The binding site on the HTH-type transcriptional regulator YwnA poses a problem of mixed chemistry. Exposed leucine, methionine, proline and valine side chains lie among arginines and histidines on a largely helical surface, so a binder must cover nonpolar patches while accommodating the charged and polar groups beside them. The binder here is a helical miniprotein of 72 residues. All structures and binding outcomes described below are computed, and none is measured.

Target sequence: MQRDTRLARLLHVLIHMHLRGGTTTSQTIALMLHTNPVVVRRTMGALRDAGFVTSTGGPGGGWALARDLDTLTVRDVCEAIAHTSLFAVGPAQDNDACPVEAAVNRRINAALATASAALMTAFGEVPLSEIAGEIRAPATRGRPR

Starting binder sequence: MSQEFYDWLSEEDQDAWTDFQNFLSSDEEELYEAFHEMTGLGREEFERRHAALRDAQAQYFRNLEEEFLRSQ

This is the structural model for those sequences.
């Protein structure tokens, strides 16, 4: 496993929900994310609790966006799904009583906290409407790079 | 599946069972179209993921049904 792509895939799903309108089932999201509906319900449930999506129950039910994409940022989505760690690098948990392990973990965790704060700031500056707007624009805009 | 087993399930598992039945009864062409639009992947991958998801969910409820039968 080289890379965790869950954030990027979920952002993709949310933007497709915006572009298509209507509802998207937990099964459809699970197929897209290569996961199971229990994980989808947990993830989308966190977004629902934050007011970003709604669900309709019963036969034919599913998820729908509850808010304008202008009010939803990459950070919001990241916080809903990447609560534990954004990085492959992390502390070891071999021996809770080892003072060497504890000292190493303090330094690793401090660095990860600094990096996480910077990344979350950057993510907070990207509303999903900006990403969706790029999709609607012609592939060859008149502006040079 | 019997009504007695369904009634024995927790409210959360009843909802999950309903989701699974919706999945099993879904129009697979509509599912594939949404899947393809969002992933760009073809029918072979769709069928692989669909089967894996079905098998995992079926096993989950099969395990619960075995538990139910032991509790009678």
């Amino acid at each position: 496993m080289q890379r965790d792509t869950r954030l990027a895939r979920l952002l993709h799903v949310l933007i497709h929900m915006h572009l298509r309108g209507g509802t998207t089932t937990s099964q459809t999201i699970a197929l897209m994310l290569h996961t199971n509906p229990v994980v989808v319900r947990r993830t989308m449930g966190a977004l629902r609790d934050a007011g970003f999506v709604t669900s309709t129950g019963g036969p034919g039910g599913g998820w729908a966006l509850a808010r304008d994409l202008d009010t939803l940022t990459v950070r919001d989505v990241c916080e809903a799904i990447a609560h534990t760690s954004l990085f492959a690098v992390g502390p070891a948990q071999d021996n809770d009583a080892c003072p060497v392990e504890a000292a190493v973990n303090r330094r690793i965790n401090a660095a990860l906290a600094t990096a996480s704060a910077a990344l979350m700031t950057a993510f907070g500056e990207v509303p999903l409407s900006e990403i969706a707007g790029e999709i609607r624009a012609p592939a060859t805009r008149g502006r040079p790079r | 599946m019997s009504q007695e087993f369904y009634d024995w399930l927790s409210e959360e598992d009843q909802d999950a069972w309903t989701d699974f039945q919706n999945f099993l009864s879904s129009d697979e062409e509509e599912l594939y179209e949404a899947f393809h639009e969002m992933t760009g992947l073809g029918r072979e991958e769709f069928e692989r993921r669909h089967a894996a998801l079905r098998d995992a969910q079926a096993q989950y409820f099969r395990n619960l049904e075995e538990e139910f039968l032991r509790s009678q």

In the starting model, binder helix 2 meets target Gln27 and Arg41, while helix 3 lies against target His12, His16, Arg20, Thr28, Leu31 and Met32. Helix 4 runs along the target from Ala30 to Pro37. Each variant is made from, and compared with, the working design, meaning the best design up to that point.

## Variant 1: Q57Y

With Q57Y, predicted affinity increases greatly. In binder helix 4, both the original Gln57 and the new tyrosine rest on target Pro37. Binder Ala56 now also meets Pro37, Leu53 reaches target Leu31, and Arg49 comes near the like-charged target Arg9. Binder Asp19 gives up its backbone hydrogen bond to target Gln27, and Glu37 its packing on target Arg20. Tyrosine offers the proline a flat ring edged by a hydroxyl, which together may seat the helix better. The change is carried forward.

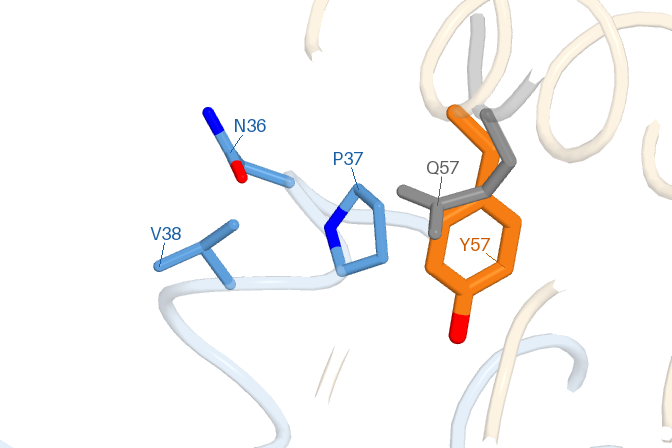
Q57Y beside target Asn36, Pro37 and Val38, with the old side chain in gray, the new one in orange and target residues in blue. Here and below, any dashes link polar atoms that lie close in one sampled model; a bond that most other predictions lack is treated as absent in the text.

## Variant 2: M38A

M38A gives a better predicted binder. Met38, in binder helix 3, lies against target His16, Thr24 and Met32. Alanine keeps the His16 and Met32 contacts, and its backbone hydrogen bond moves from target His16 to His12. In helix 2, binder Asp15 gains a salt bridge to target Arg41. A smaller side chain plausibly lets the binder settle more comfortably. The working design now carries M38A+Q57Y.

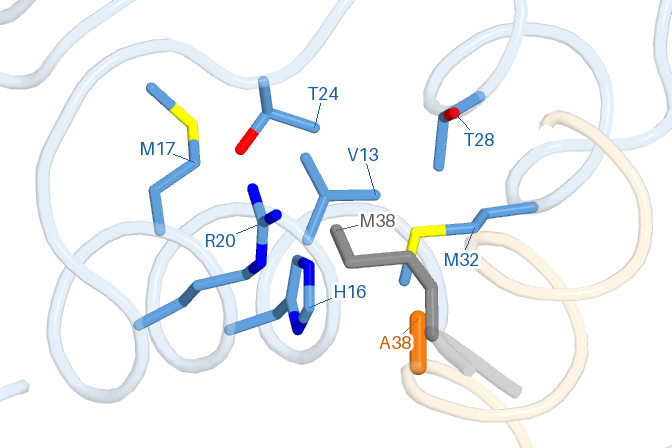
M38A with surrounding target residues, including His16, Thr24 and Met32.

## Variant 3: H50K

Computed binding goes down with H50K. Histidine and lysine at this helix 4 position both only graze target Leu31, so the local contacts do not explain the decrease. Farther away, binder Ser26 gains a hydrogen bond to target Gln27, but Asn22 loses its backbone bond to that residue and Asp15 its salt bridge to target Arg41. The cost may therefore be indirect. His50 is retained.

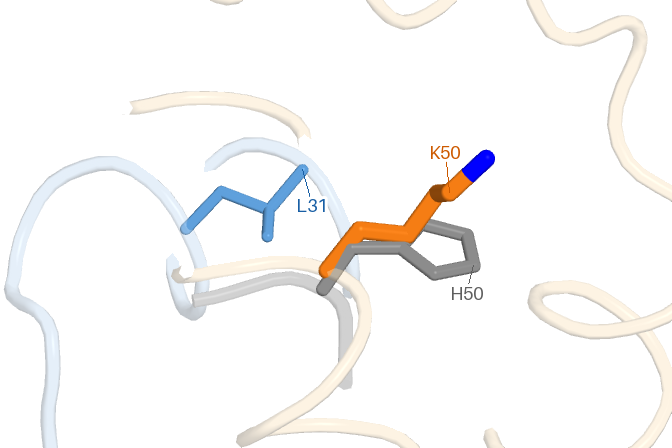
H50K next to target Leu31.

## Variant 4: N22D

N22D leaves predicted affinity essentially unchanged. Like the asparagine, Asp22 in binder helix 2 hydrogen-bonds through its backbone to target Gln27. It also touches target Pro59 and bonds to the backbone of Gly60. These additions lie on a glycine-rich loop, where flexibility and exposure to water may limit their value. The working design keeps Asn22.

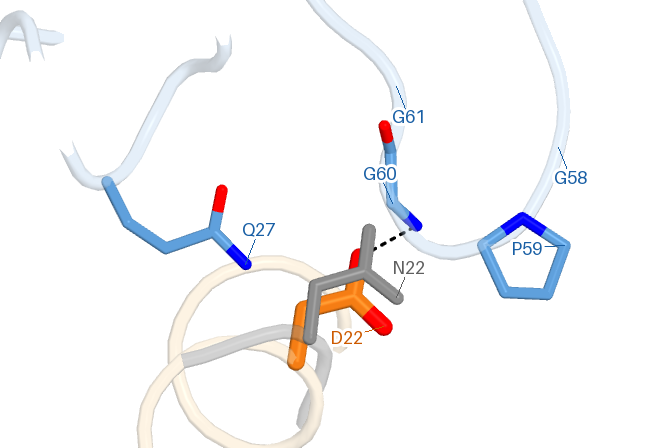
N22D with target Gln27 and the loop from Gly58 to Gly61.

## Variant 5: A34M

The A34M variant performs about as well in silico as the working design. Ala34, in binder helix 3, has only marginal contact with target Thr28, whereas the longer methionine reaches target Arg20. Lying against a flexible surface arginine probably buries too little to matter, and the change is not kept.

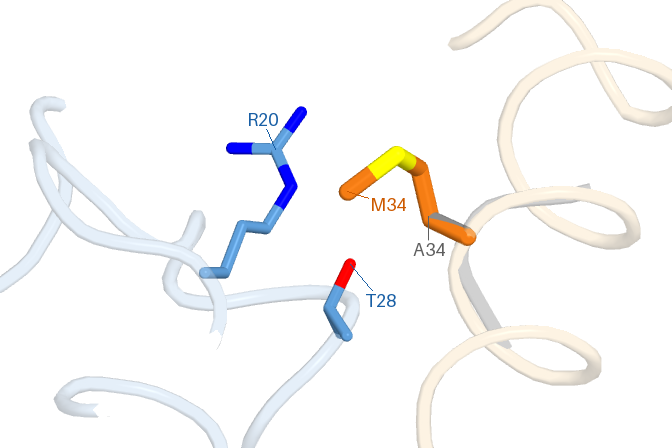
A34M near target Arg20 and Thr28.

## Variant 6: A38F

A38F is expected to be a much weaker binder. Phenylalanine preserves the alanine's contacts with target His12, His16 and Met32 and adds Arg20, Thr24 and Thr28, but the salt bridge from binder Asp15 to target Arg41 disappears. Touching more of the target need not mean fitting it better: the ring may prop helix 3 away and disturb the rest of the interface. Ala38 stays.

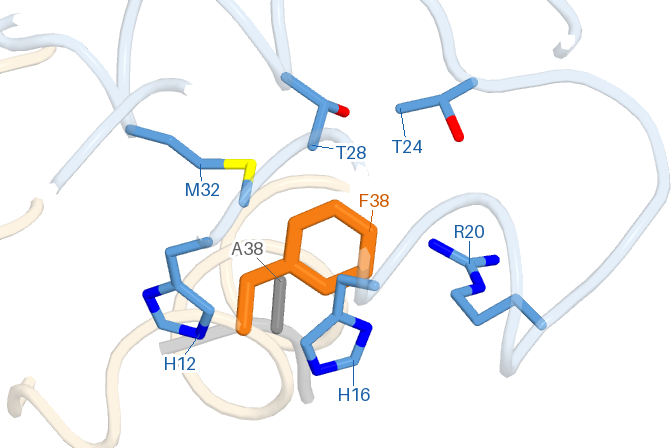
A38F among target His12, His16, Arg20, Thr24, Thr28 and Met32.

## Variant 7: A52S

Computed binding holds steady with A52S. Either residue at this helix 4 position just brushes target His34, and the serine hydroxyl finds no hydrogen-bonding partner on the target. The position appears peripheral, and the working design is unaltered.

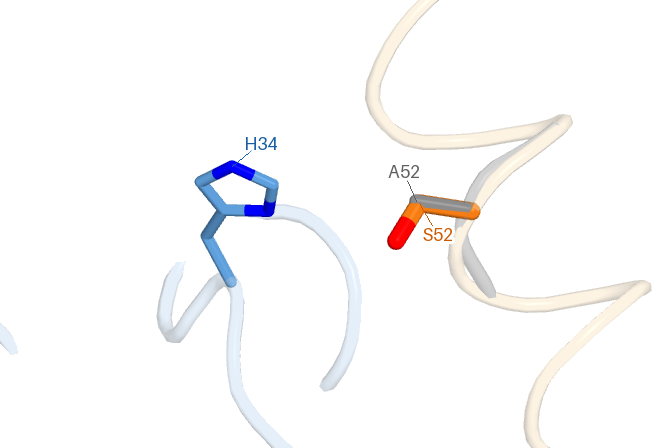
A52S beside target His34.

## Variant 8: Y60I

Y60I yields a comparable predicted binder. Tyr60, in binder helix 4, rests on target Val38, while isoleucine meets the neighbouring Pro37 instead. One nonpolar contact replaces another, apparently at similar value. Tyr60 remains in place.

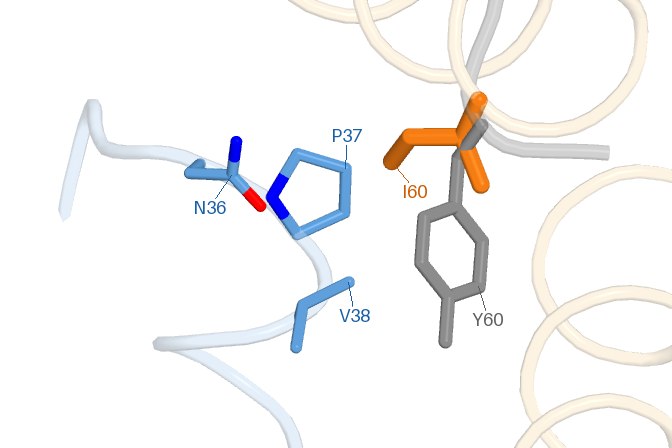
Y60I with target Asn36, Pro37 and Val38.

## Variant 9: D19V

Predicted affinity decreases sharply with D19V. Asp19, in binder helix 2, forms a salt bridge with target Arg41, which valine cannot do; it sits against target Ser26 instead. The interface also shifts. Binder Thr18 and Asn22 engage the target loop at Pro59 and Gly60, the Ala38 backbone bond moves from target His12 to His16, Ala56 leaves target Pro37, and Arg49 draws away from target Arg9. The lost charge pair is the likeliest cause, though a β-branched valine also suits a helix imperfectly. The change is discarded.

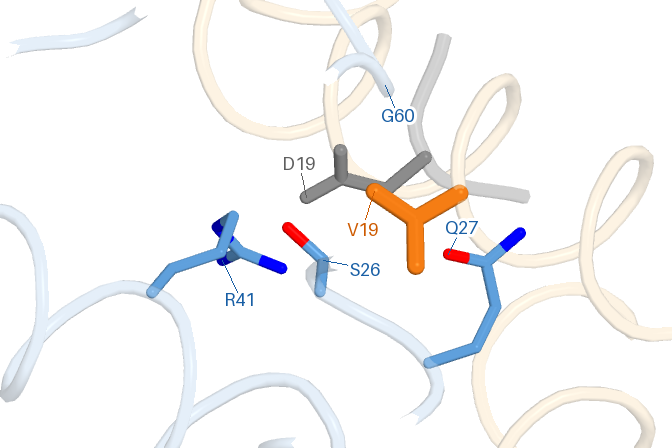
D19V with target Ser26, Gln27, Arg41 and Gly60.

## Variant 10: A34L

A34L makes no appreciable difference to computed binding. Where the binder's alanine skims target Thr28, leucine skims both Thr28 and Arg20 without packing firmly on either. Together with the methionine result, this suggests that position 34 has room for nonpolar bulk but no pocket to reward it. Alanine is retained.

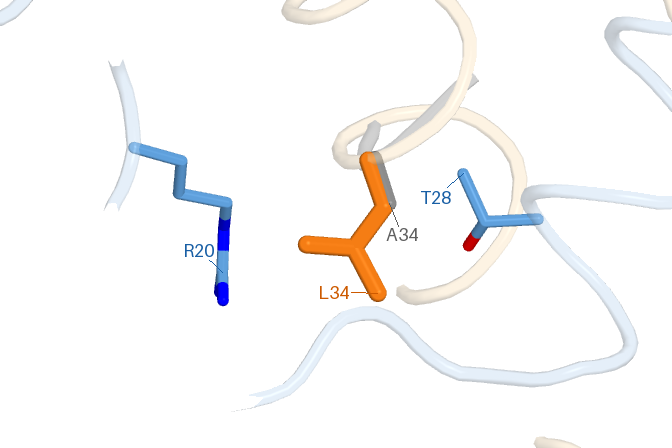
A34L near target Arg20 and Thr28.

## Variant 11: A38E

The A38E variant underperforms in silico by a wide margin. Glutamate keeps the contact with target Met32 and forms a salt bridge with Arg20, but it no longer packs on target His16, and its backbone bond switches from His12 to His16. Binder Asp15 again loses target Arg41. Methionine, phenylalanine and glutamate all fare worse than alanine here despite their different chemistry, which points to size as the constraint. Ala38 is kept.

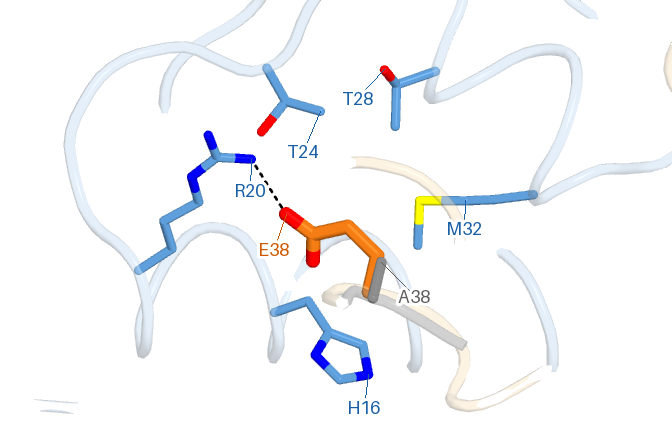
A38E among target His16, Arg20, Thr24, Thr28 and Met32.

## Variant 12: R49I

R49I produces a far poorer predicted binder. Arg49, in binder helix 4, hydrogen-bonds to the backbone of target Leu31 and Met32 and lies against Leu31 and His34. Isoleucine preserves that packing and removes the like-charge approach to target Arg9, but its side chain cannot form hydrogen bonds. Binder Thr39 also loses target Met32, while Phe23 gains target Leu31. The arginine's bonds to backbone carbonyls seem to outweigh any repulsion, and it stays in the working design.

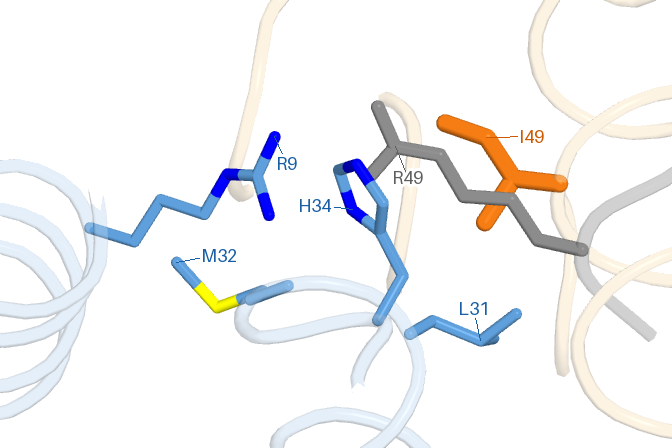
R49I with target Arg9, Leu31, Met32 and His34.

## Variant 13: N22G

With N22G, predicted affinity stays about level. The hydrogen bond to target Gln27 survives, since it uses the binder's backbone, and binder Thr18 picks up a contact with target Pro59. Asparagine, aspartate and glycine perform alike, so the side chain at position 22 appears to contribute little. The change is not adopted.

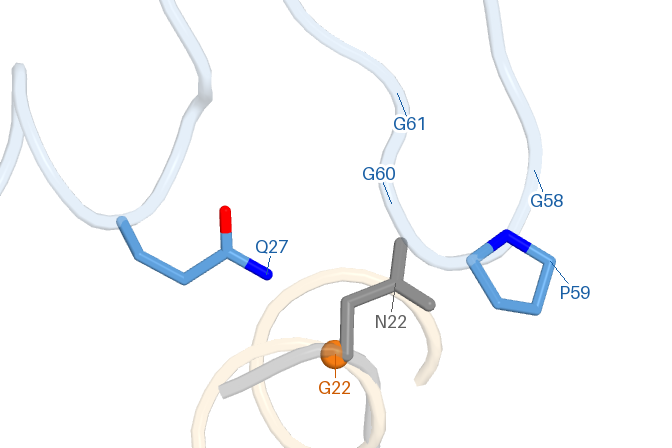
N22G with target Gln27 and the loop from Gly58 to Gly61.

## Variant 14: Y57F

Computed binding goes down steeply with Y57F. Phenylalanine still rests on target Pro37, but binder Ala56 loses that proline and Asp15 loses its salt bridge to target Arg41. Only the hydroxyl has been removed, so an aromatic ring alone does not account for the advantage of tyrosine. The model shows no hydrogen bond from that hydroxyl to the target, and the contacts leave its role unexplained. Tyr57 is retained.

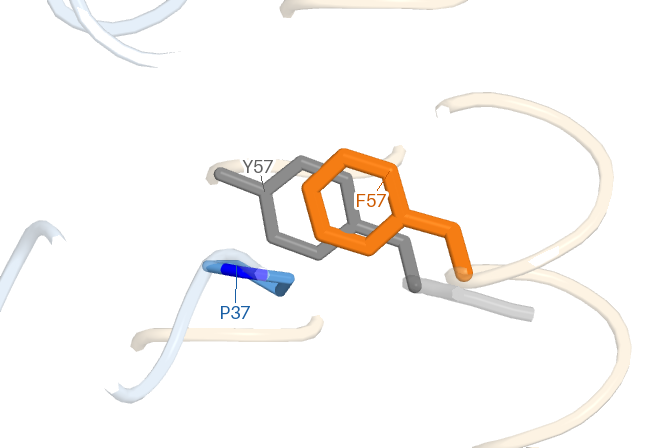
Y57F against target Pro37.

## Variant 15: Q59E

Q59E is expected to bind about as strongly as the working design. Neither residue at this helix 4 position makes lasting contact with the target, and the only addition is a distant one, between binder Asn22 and target Pro59. Negative charge placed away from the target's arginines seems to bring nothing, and Gln59 remains.

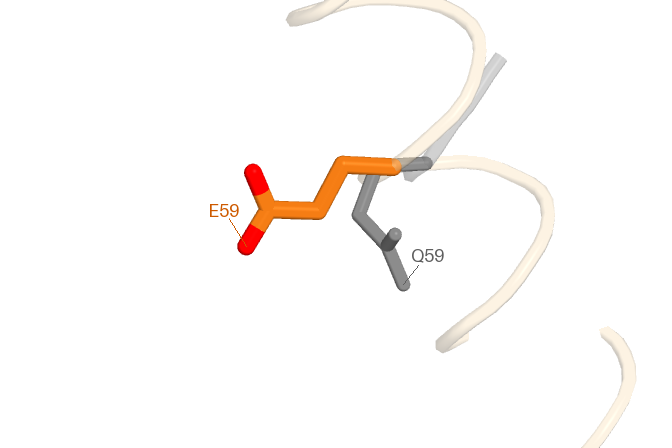
Q59E, with no target residue near enough to be drawn.

## Variant 16: R49V

Predicted affinity decreases greatly with R49V. The variant cannot be placed on the target with confidence, so its contacts cannot be interpreted. Like isoleucine, valine has no means of replacing the hydrogen bonds from binder Arg49 to the backbone of target Leu31 and Met32, and its shorter reach may also compromise packing. The arginine is kept.

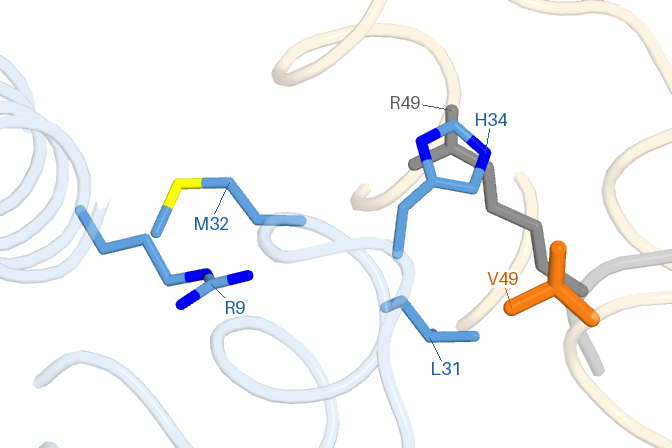
R49V with target Arg9, Leu31, Met32 and His34.

## Variant 17: T39I

T39I matches the working design in silico, or nearly so. Thr39, in binder helix 3, lies against target Met32, and isoleucine keeps this contact while adding target His12. Both side chains are β-branched and presumably fit in much the same way. The change is not carried forward.

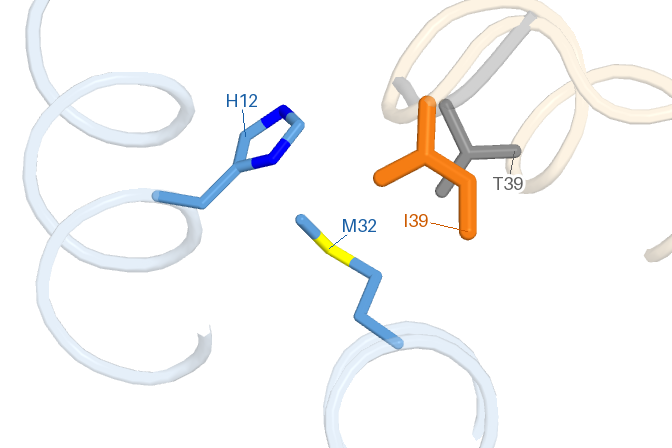
T39I beside target His12 and Met32.

## The final design

The best design overall is M38A+Q57Y. It is a far better predicted binder than the starting sequence, and its interface is modelled with confidence.

Final binder sequence: MSQEFYDWLSEEDQDAWTDFQNFLSSDEEELYEAFHEATGLGREEFERRHAALRDAYAQYFRNLEEEFLRSQ

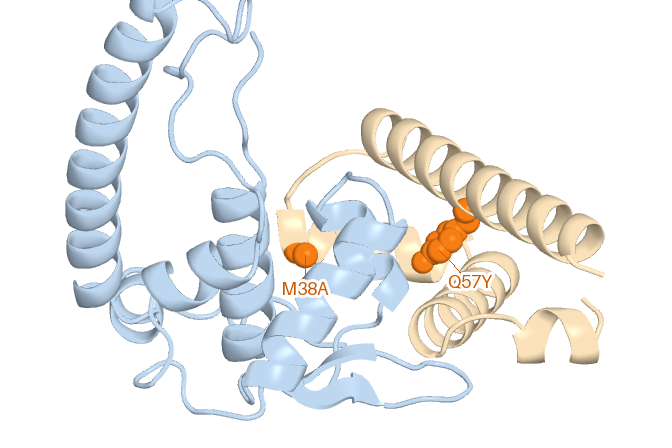
The whole final complex, with the target in pale blue, the binder in pale orange and the side chains changed by M38A+Q57Y as orange spheres.

## What this target wants from a binder

The predictions favor a nonpolar centre with well-placed polar anchors. Binder Leu31, Phe35, Phe46 and Leu53 gather around target Leu31, although none of them is varied here. Beside them, position 49 calls for arginine, which reaches the backbone of target Leu31 and Met32. Position 57 calls for tyrosine over target Pro37, and position 38 for a side chain as small as alanine against target His16 and Met32.

Acidic binder residues face the target's arginines: Asp15 and Asp19 pair with Arg41, Glu12 with Arg42, and Glu37 with Arg20. Of these, only Asp19 is tested directly, and the predictions strongly favor it over valine. Binder positions 22, 34, 39, 52, 59 and 60 tolerate the replacements tried without benefiting from them.

The predictions argue against larger side chains at binder position 38, branched nonpolar residues at 19 or 49, phenylalanine or glutamine at 57, and lysine in place of His50. An added contact, even a salt bridge, is not enough to raise predicted affinity if it comes with a poorer fit elsewhere.